# Shaping a Nanobody Against NimA

The target is the nitroimidazole reductase NimA from Nocardiaceae.

Target sequence: MSEPVTHPGGEPLSEDRCWEHLATSNLGRLIVVVEGRPEVFPVNYAVGDRTVVFRTGEGDKLAELTVYPNIAFEVDHVDETLAWSVVLHGRARTLTHYDEIQRAEELDLHAWAPGEKYNFVVIEPADLTGRRFTRTPA

Starting nanobody, numbered sequentially along its chain: QVQLVESGGGLVQAEGSLRLSCLVSGDILLLQPPGWYRQAPGKQREFVARIRYYNEIKYADSVRGRFTISKDNSKKTLYLQMGSLQPEDTAVYYCRLRVDRIYWGQGTQVTVSS

Here is the predicted structure of the unmutated complex.
Amino acid sequence: MSEPVTHPGGEPLSEDRCWEHLATSNLGRLIVVVEGRPEVFPVNYAVGDRTVVFRTGEGDKLAELTVYPNIAFEVDHVDETLAWSVVLHGRARTLTHYDEIQRAEELDLHAWAPGEKYNFVVIEPADLTGRRFTRTPA
Amino acid sequence: QVQLVESGGGLVQAEGSLRLSCLVSGDILLLQPPGWYRQAPGKQREFVARIRYYNEIKYADSVRGRFTISKDNSKKTLYLQMGSLQPEDTAVYYCRLRVDRIYWGQGTQVTVSS
């Protein structure tokens, strides 16, 4: 009978290193709790000013609320030389002020289909945690 | 703290060449290299070239075929080789790095005389 294999997490990432890693990716998962059920929304994001920003389309469940006070956001990456993950807890809110919308339009977010209506959502972090595995020869 | 320092600007005749450098310093892994931007007098700052995720390179249409971006990770340095320069390329050239926020260098002046 074999014991379960436990893999301790990788090196913990400081907050600054978490942001460095988030800046290298554009796909993450937003987790919200709706009526006691966790809902997961894959989103294409960009890093703002220590914030995460993405677009929602008209008709998305995310677009129905202006504020989500308790959310999680997760990004990870795996390739031959490294793996890392970052989890962020905070709040999400839909941008309604012109100045914020103008700054969000300047982020390098993935193109949205022409003619589609969208909103910007900003994730304002309360905390970030992350881990990183690097591959080294034995 | 992160700092970006551009160098290599100067005065050059039309059809000439220049090579700009951007040195990144500070406590940073530099997982993604900076990009190049420029601002001509009286105009908005505009994108020139960047190396995107996983080494994908993008150029502004106005410079494609004339400019080449490259990097040397061991030296934390980004380069912009500018060829076939024209007077409309006259601008202050900046490197820009997005990490937790956007960092700009102070810029280096490029002046192309006719």
């Amino acid at each position: 009978m074999s014991e379960p294999v436990t893999h301790p997490g990788g090196e913990p990432l400081s907050e600054d290193r978490c942001w460095e890693h988030l800046a290298t990716s554009n796909l993450g998962r937003l987790i919200v709790v709706v009526e006691g059920r966790p809902e997961v929304f894959p989103v294409n994001y960009a890093v703002g000013d220590r914030t995460v920003v993405f677009r929602t389309g008209e008709g998305d469940k995310l677009a129905e609320l202006t504020v989500y006070p308790n959310i999680a956001f997760e990004v990870d990456h795996v390739d031959e030389t490294l793996a890392w993950s970052v989890v962020l807890h905070g709040r999400a809110r839909t941008l309604t002020h012109y100045d914020e919308i103008q700054r969000a339009e300047e982020l390098d977010l993935h193109a949205w289909a022409p003619g589609e209506k969208y909103n910007f959502v900003v994730i304002e972090p309360a905390d970030l945690t992350g881990r990183r595995f690097t591959r080294t020869p034995a | 703290q992160v700092q970006l320092v551009e160098s290599g600007g100067g005065l050059v005749q039309a059809e000439g060449s220049l090579r700009l450098s951007c040195l990144v310093s500070g406590d940073i892994l530099l997982l993604q290299p900076p990009g190049w931007y420029r601002q001509a007098p009286g105009k908005q700052r505009e994108f020139v070239a960047r190396i995107r995720y996983y080494n994908e390179i993008k150029y502004a249409d106005s410079v494609r075929g004339r400019f080449t971006i490259s990097k040397d990770n061991s030296k934390k340095t980004l380069y912009l080789q500018m060829g076939s320069l024209q007077p409309e390329d006259t601008a202050v050239y900046y490197c820009r790095l997005r990490v937790d926020r956007i960092y700009w260098g102070q810029g280096t002046q490029v002046t192309v005389s006719s």

All structures here are computer models, and every effect on binding is calculated from them rather than measured.

## The three binding loops

Problem: The starting nanobody is our template, the best design so far. What does the swap V99A in CDR3 do?

Solution: Predicted binding is reduced, so the template stays. Val99 rests against the target's Glu20, and with alanine the model finds no reliable placement for the nanobody. The shorter side chain may remove support that this arrangement needs.

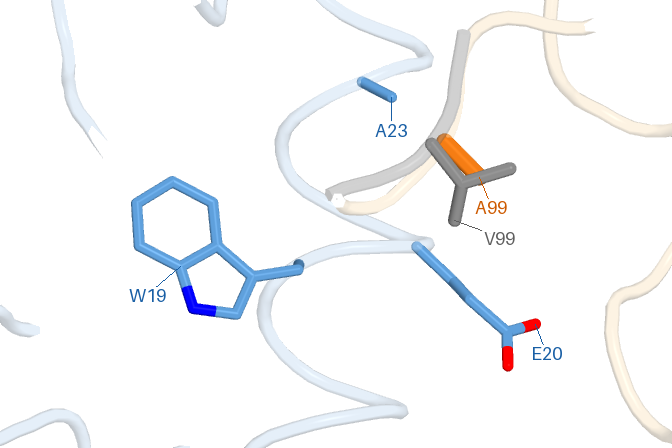
V99A overlaid on the template's pose, with the old side chain gray, the new one orange, and target Trp19, Glu20 and Ala23 blue. These views use one predicted model apiece and draw its polar contacts as dashes; the description keeps to bonds found in a majority of the models.

Problem: What if R52N and Y53G in CDR2 accompany D100Y in CDR3?

Solution: The calculation disfavors this step. In the template, Arg52 forms a salt bridge with target Asp108, Tyr53 lies along target residues Thr24 to Asn26, and Asp100 pairs with target Arg50. The variant cannot be placed with confidence, perhaps because those charges and the Tyr53 ring vanish together.

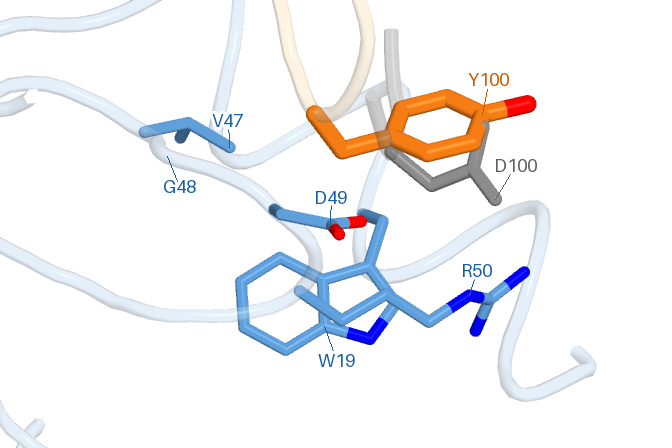
D100Y beside target Trp19, Asp49 and Arg50.

Problem: How do D27G and L31E in CDR1 fare with R98N in CDR3?

Solution: They reduce predicted binding. The template's Asp27 pairs with target Arg17, its Leu31 sits against target Glu20, His21 and Thr24, and its Arg98 hydrogen-bonds to the backbone of target Val47. A glutamate near Glu20 could be repelled, but without a trustworthy pose that remains a guess.

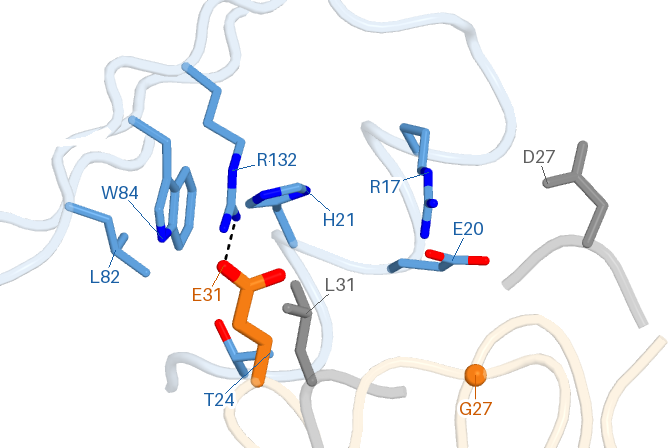
L31E and D27G with target Arg17, Glu20, His21 and Thr24.

Problem: Suppose we combine L31T in CDR1 with R50H and Y53S in CDR2. What follows?

Solution: This step is disfavored too, leaving the starting template in place. It shrinks the nanobody's Leu31 and Tyr53, which both touch target Thr24, and replaces its own Arg50, a salt-bridge partner of target Asp108. No dependable pose emerges, and we cannot apportion the loss among the swaps.

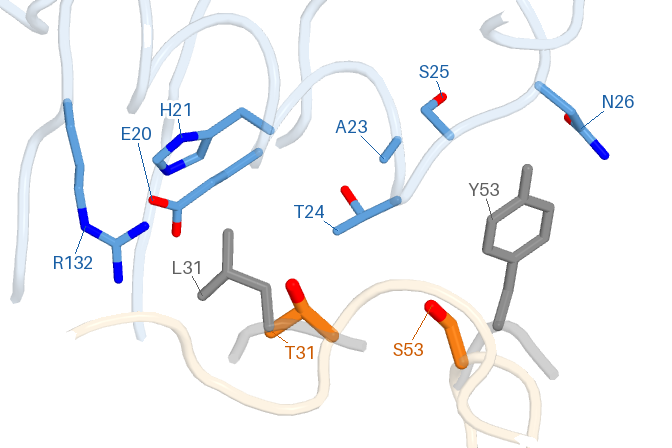
Y53S and L31T overlaid on the template's pose, near target Glu20, His21, Thr24 and Ser25.

Problem: What happens with D100S alone in CDR3?

Solution: Predicted binding falls, and Asp100 stays. This aspartate leans on target Trp19 and holds target Arg50 through both a salt bridge and a hydrogen bond between backbones. The serine variant has no convincing pose. Since serine could still make the backbone bond, the missing charge is a likely cause.

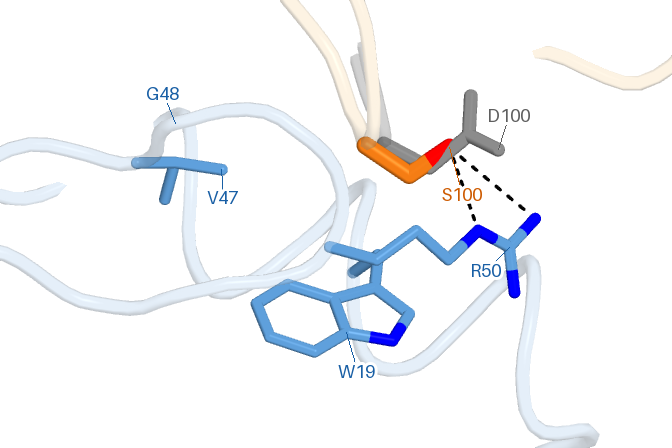
D100S near target Trp19, Val47 and Arg50.

Problem: And L29E, which trades a hydrophobic side chain in CDR1 for an acid?

Solution: Predicted binding is improved, and this variant becomes the template. Like leucine, Glu29 touches target Arg17 and hydrogen-bonds through its backbone to target Glu20, but it adds a salt bridge to target Arg132. That gain apparently outweighs having Glu20's negative charge nearby. The loop also adjusts: Leu30 takes up contact with target Glu20 and His21, while Leu31 lets go.

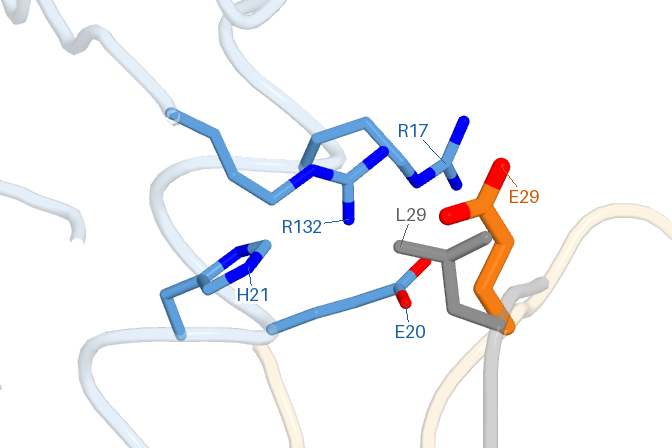
L29E among target Arg17, Glu20, His21 and Arg132.

## Around CDR2

Problem: What do the adjacent CDR2 swaps R52M, Y53W and Y54F do?

Solution: The calculation strongly disfavors them, and none is kept. Methionine cannot reproduce the salt bridge from Arg52 to target Asp108, and phenylalanine lacks the hydroxyl of Tyr54, a residue that hydrogen-bonds to target Ser25. Tryptophan adds bulk where Tyr53 meets target Ser25 and Asn26. Lost polarity or crowding could be responsible, but the pose is too uncertain to tell.

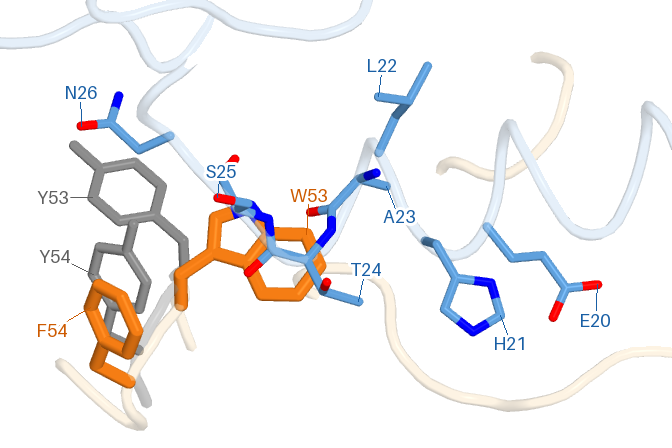
Y53W and Y54F overlaid on the template's pose, by target Thr24, Ser25 and Asn26.

Problem: Now take a swap in each loop: P34V, Y53S and V99A. What would you expect?

Solution: Predicted binding is greatly improved, and all three enter the template. Whereas Tyr53 lies against target Ser25 and Asn26, the smaller Ser53 nestles against target Thr24 and hydrogen-bonds to its backbone. Ala99 only grazes the target, and neither proline nor valine at position 34 makes lasting contact.

Elsewhere, the nanobody's Pro33 gains contact with target Ala23, and its Tyr54 with target Thr24 and His77. Its Ile28 and Gln32 lose contacts, and its Arg52 gives up the bridge to Asp108. Removing a proline may let the loops settle differently, though no swap can be credited alone. Notice that V99A and Y53S each appear in a disfavored step above, so context seems to matter.

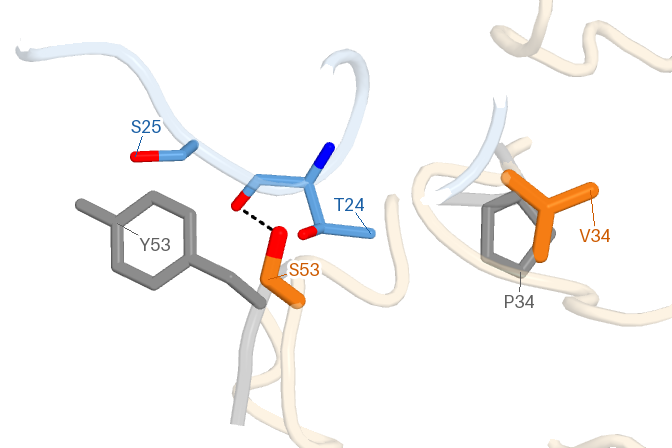
Y53S and P34V, with the earlier nanobody overlaid on the new pose, and target Thr24 and Ser25.

## The middle of CDR3

Problem: What comes of reversing a charge with D100R?

Solution: Predicted binding drops sharply, so the template keeps its aspartate. Arg100 preserves the contact with target Trp19 and the backbone bond to target Arg50, and even reaches target Asp16. However, the salt bridge to that arginine gives way to neighboring positive charges, which probably repel. The nanobody's Arg98 also loses its hydrogen bond to target Val47, and gains in CDR2 do not compensate.

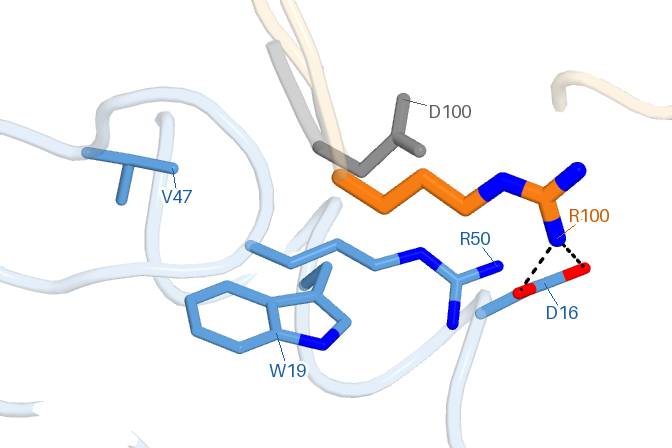
D100R with target Asp16, Trp19 and Arg50.

Problem: How does R98H, in the same loop, compare with the template?

Solution: It is favored by the calculation and carried forward. His98 gives up arginine's salt bridge to target Asp108, keeps the hydrogen bond to the backbone of target Val47, and fits against that valine. A compact ring may suit this spot better than a long, flexible charged chain.

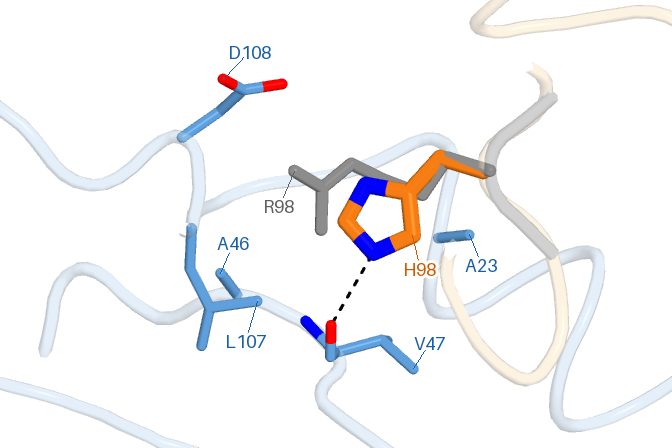
R98H near target Val47, Leu107 and Asp108.

## CDR3 and its neighboring loops

Problem: What is the effect of D27T and P33I in CDR1 plus I102L in CDR3?

Solution: The step is strongly disfavored and set aside. Thr27 merely brushes target Arg17, which Asp27 holds by a salt bridge and a backbone hydrogen bond. Ile33 keeps proline's contact with target Ala23 but not Thr24, while Leu102 settles against target Leu107. The nanobody's Glu29 also loses its bridge to target Arg132, so weaker charge pairing across CDR1 is a plausible explanation.

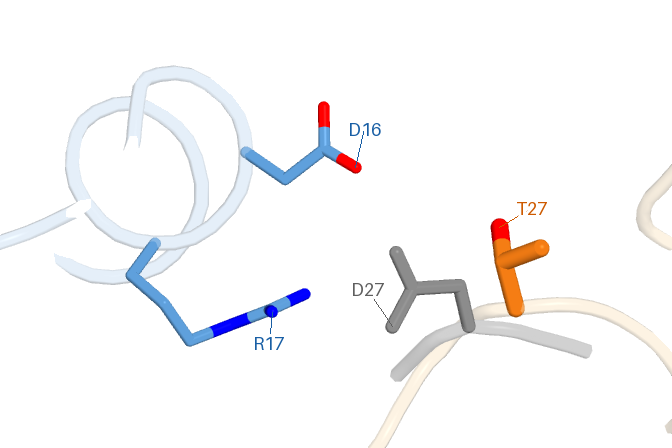
D27T beside target Asp16 and Arg17.

Problem: Where does E29R in CDR1 lead when joined by R96Y and D100M in CDR3?

Solution: Predicted binding is much reduced, and the template stands. Each swap removes a salt-bridging residue: Glu29 pairs with target Arg17 and Arg132, Arg96 with target Asp108, and Asp100 with target Arg50. No credible pose is found, but an arginine at position 29 would presumably face positive charges.

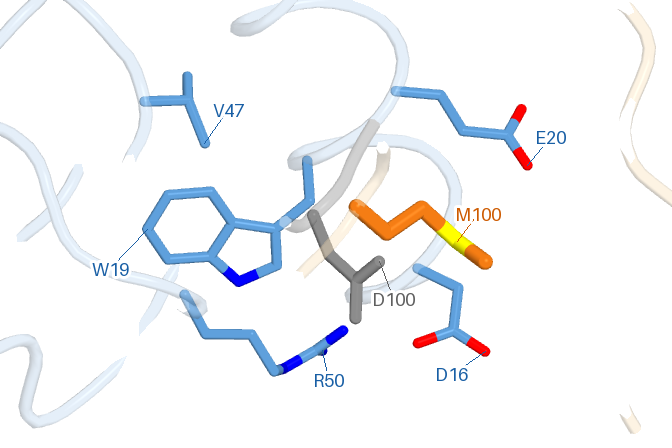
D100M with target Trp19, Glu20 and Arg50.

Problem: What about I102R alone in CDR3?

Solution: The calculation disfavors it heavily, so isoleucine remains. Ile102 only skims target Glu106 and Leu107. Arginine adds a hydrogen bond to the Glu106 backbone, while the nanobody's Glu29 loses its salt bridge to target Arg17. These contacts do not readily explain so large a decline.

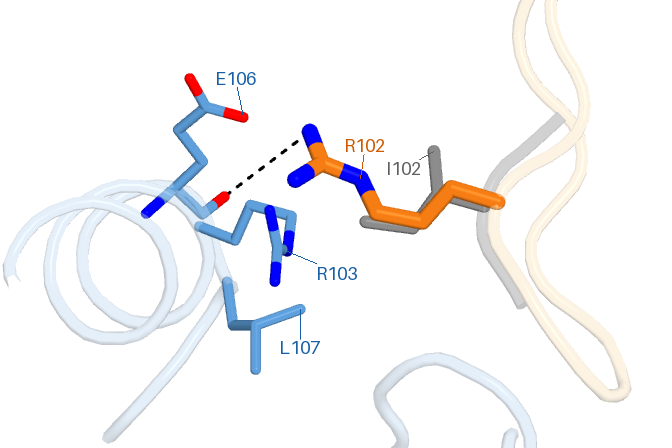
I102R near target Arg103, Glu106 and Leu107.

Problem: How does the template respond to E29F, R52N and D100Y, one in each loop?

Solution: Predicted binding is greatly reduced, and the swaps are dropped. The nanobody shifts on the target. Phe29 makes no stable contact in place of glutamate's salt bridges, and its neighbors Asp27 and Leu30 lose backbone hydrogen bonds. Tyr100 still touches target Trp19 and Arg50, but without the salt bridge or backbone bond. Asn52 hydrogen-bonds to target Asp108, where Arg52 had been nearly idle, yet the new contacts seem too little in exchange.

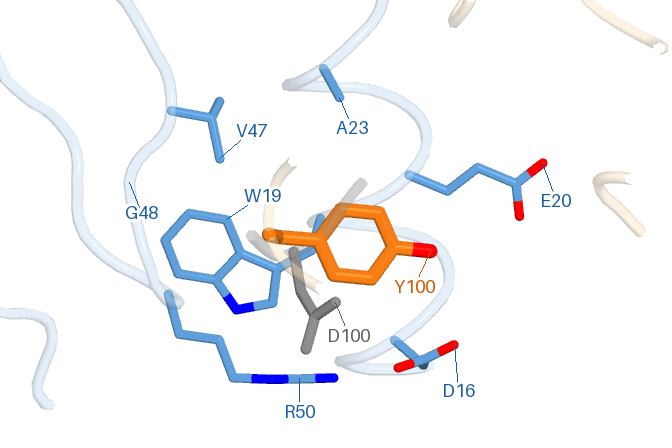
D100Y among target Trp19, Glu20 and Arg50.

Problem: Consider R52Q in CDR2 with A99L and D100S in CDR3. Which way does the prediction move?

Solution: This step is strongly disfavored, leaving the template as it is. Gln52 makes no persistent contact, and Leu99 touches as lightly as alanine. Ser100 keeps the packing and backbone bond, but offers target Arg50 a hydrogen bond instead of a salt bridge. The nanobody's Glu29 also loses its bridge to target Arg17. The earlier result for D100S alone suggests that this swap contributes.

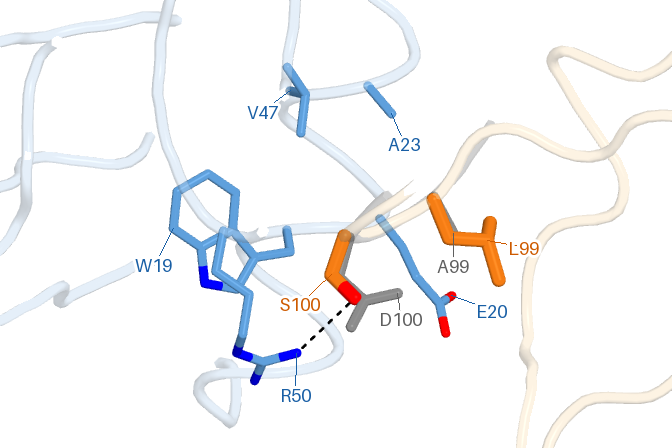
D100S and A99L with target Trp19, Ala23, Val47 and Arg50.

## The whole interface

The best design carries L29E, P34V, Y53S, R98H and V99A. Its interface is modelled with confidence, and its predicted binding is greatly improved over the start.

Final sequence: QVQLVESGGGLVQAEGSLRLSCLVSGDIELLQPVGWYRQAPGKQREFVARIRSYNEIKYADSVRGRFTISKDNSKKTLYLQMGSLQPEDTAVYYCRLHADRIYWGQGTQVTVSS

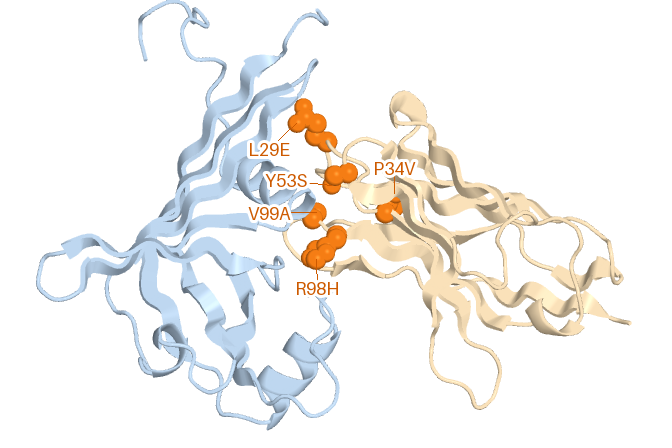
The final complex, with the target pale blue, the nanobody pale orange, and side chains that differ from the start as orange spheres.

The predictions favor acids facing NimA's arginines: Asp27 and Glu29 at target Arg17, Glu29 also at target Arg132, and Asp100 at target Arg50. Every variant that replaces Asp100 is disfavored. Charge pairing also runs the other way, from the nanobody's Arg96 and Arg101 to target Asp108 and Asp49, respectively.

Around these charges, the favored design lays Leu30 and Pro33 along the target helix from Glu20 to Thr24, sets His98 against target Val47, and uses Tyr54 to hydrogen-bond with target Thr24 and Trp84. Small side chains at nanobody positions 53 and 99 are favored together with Val34, and are best treated as a package.

The calculations argue against neutralizing or reversing the nanobody's key acids, making positions 52 to 54 more hydrophobic all at once, or placing arginine at position 102.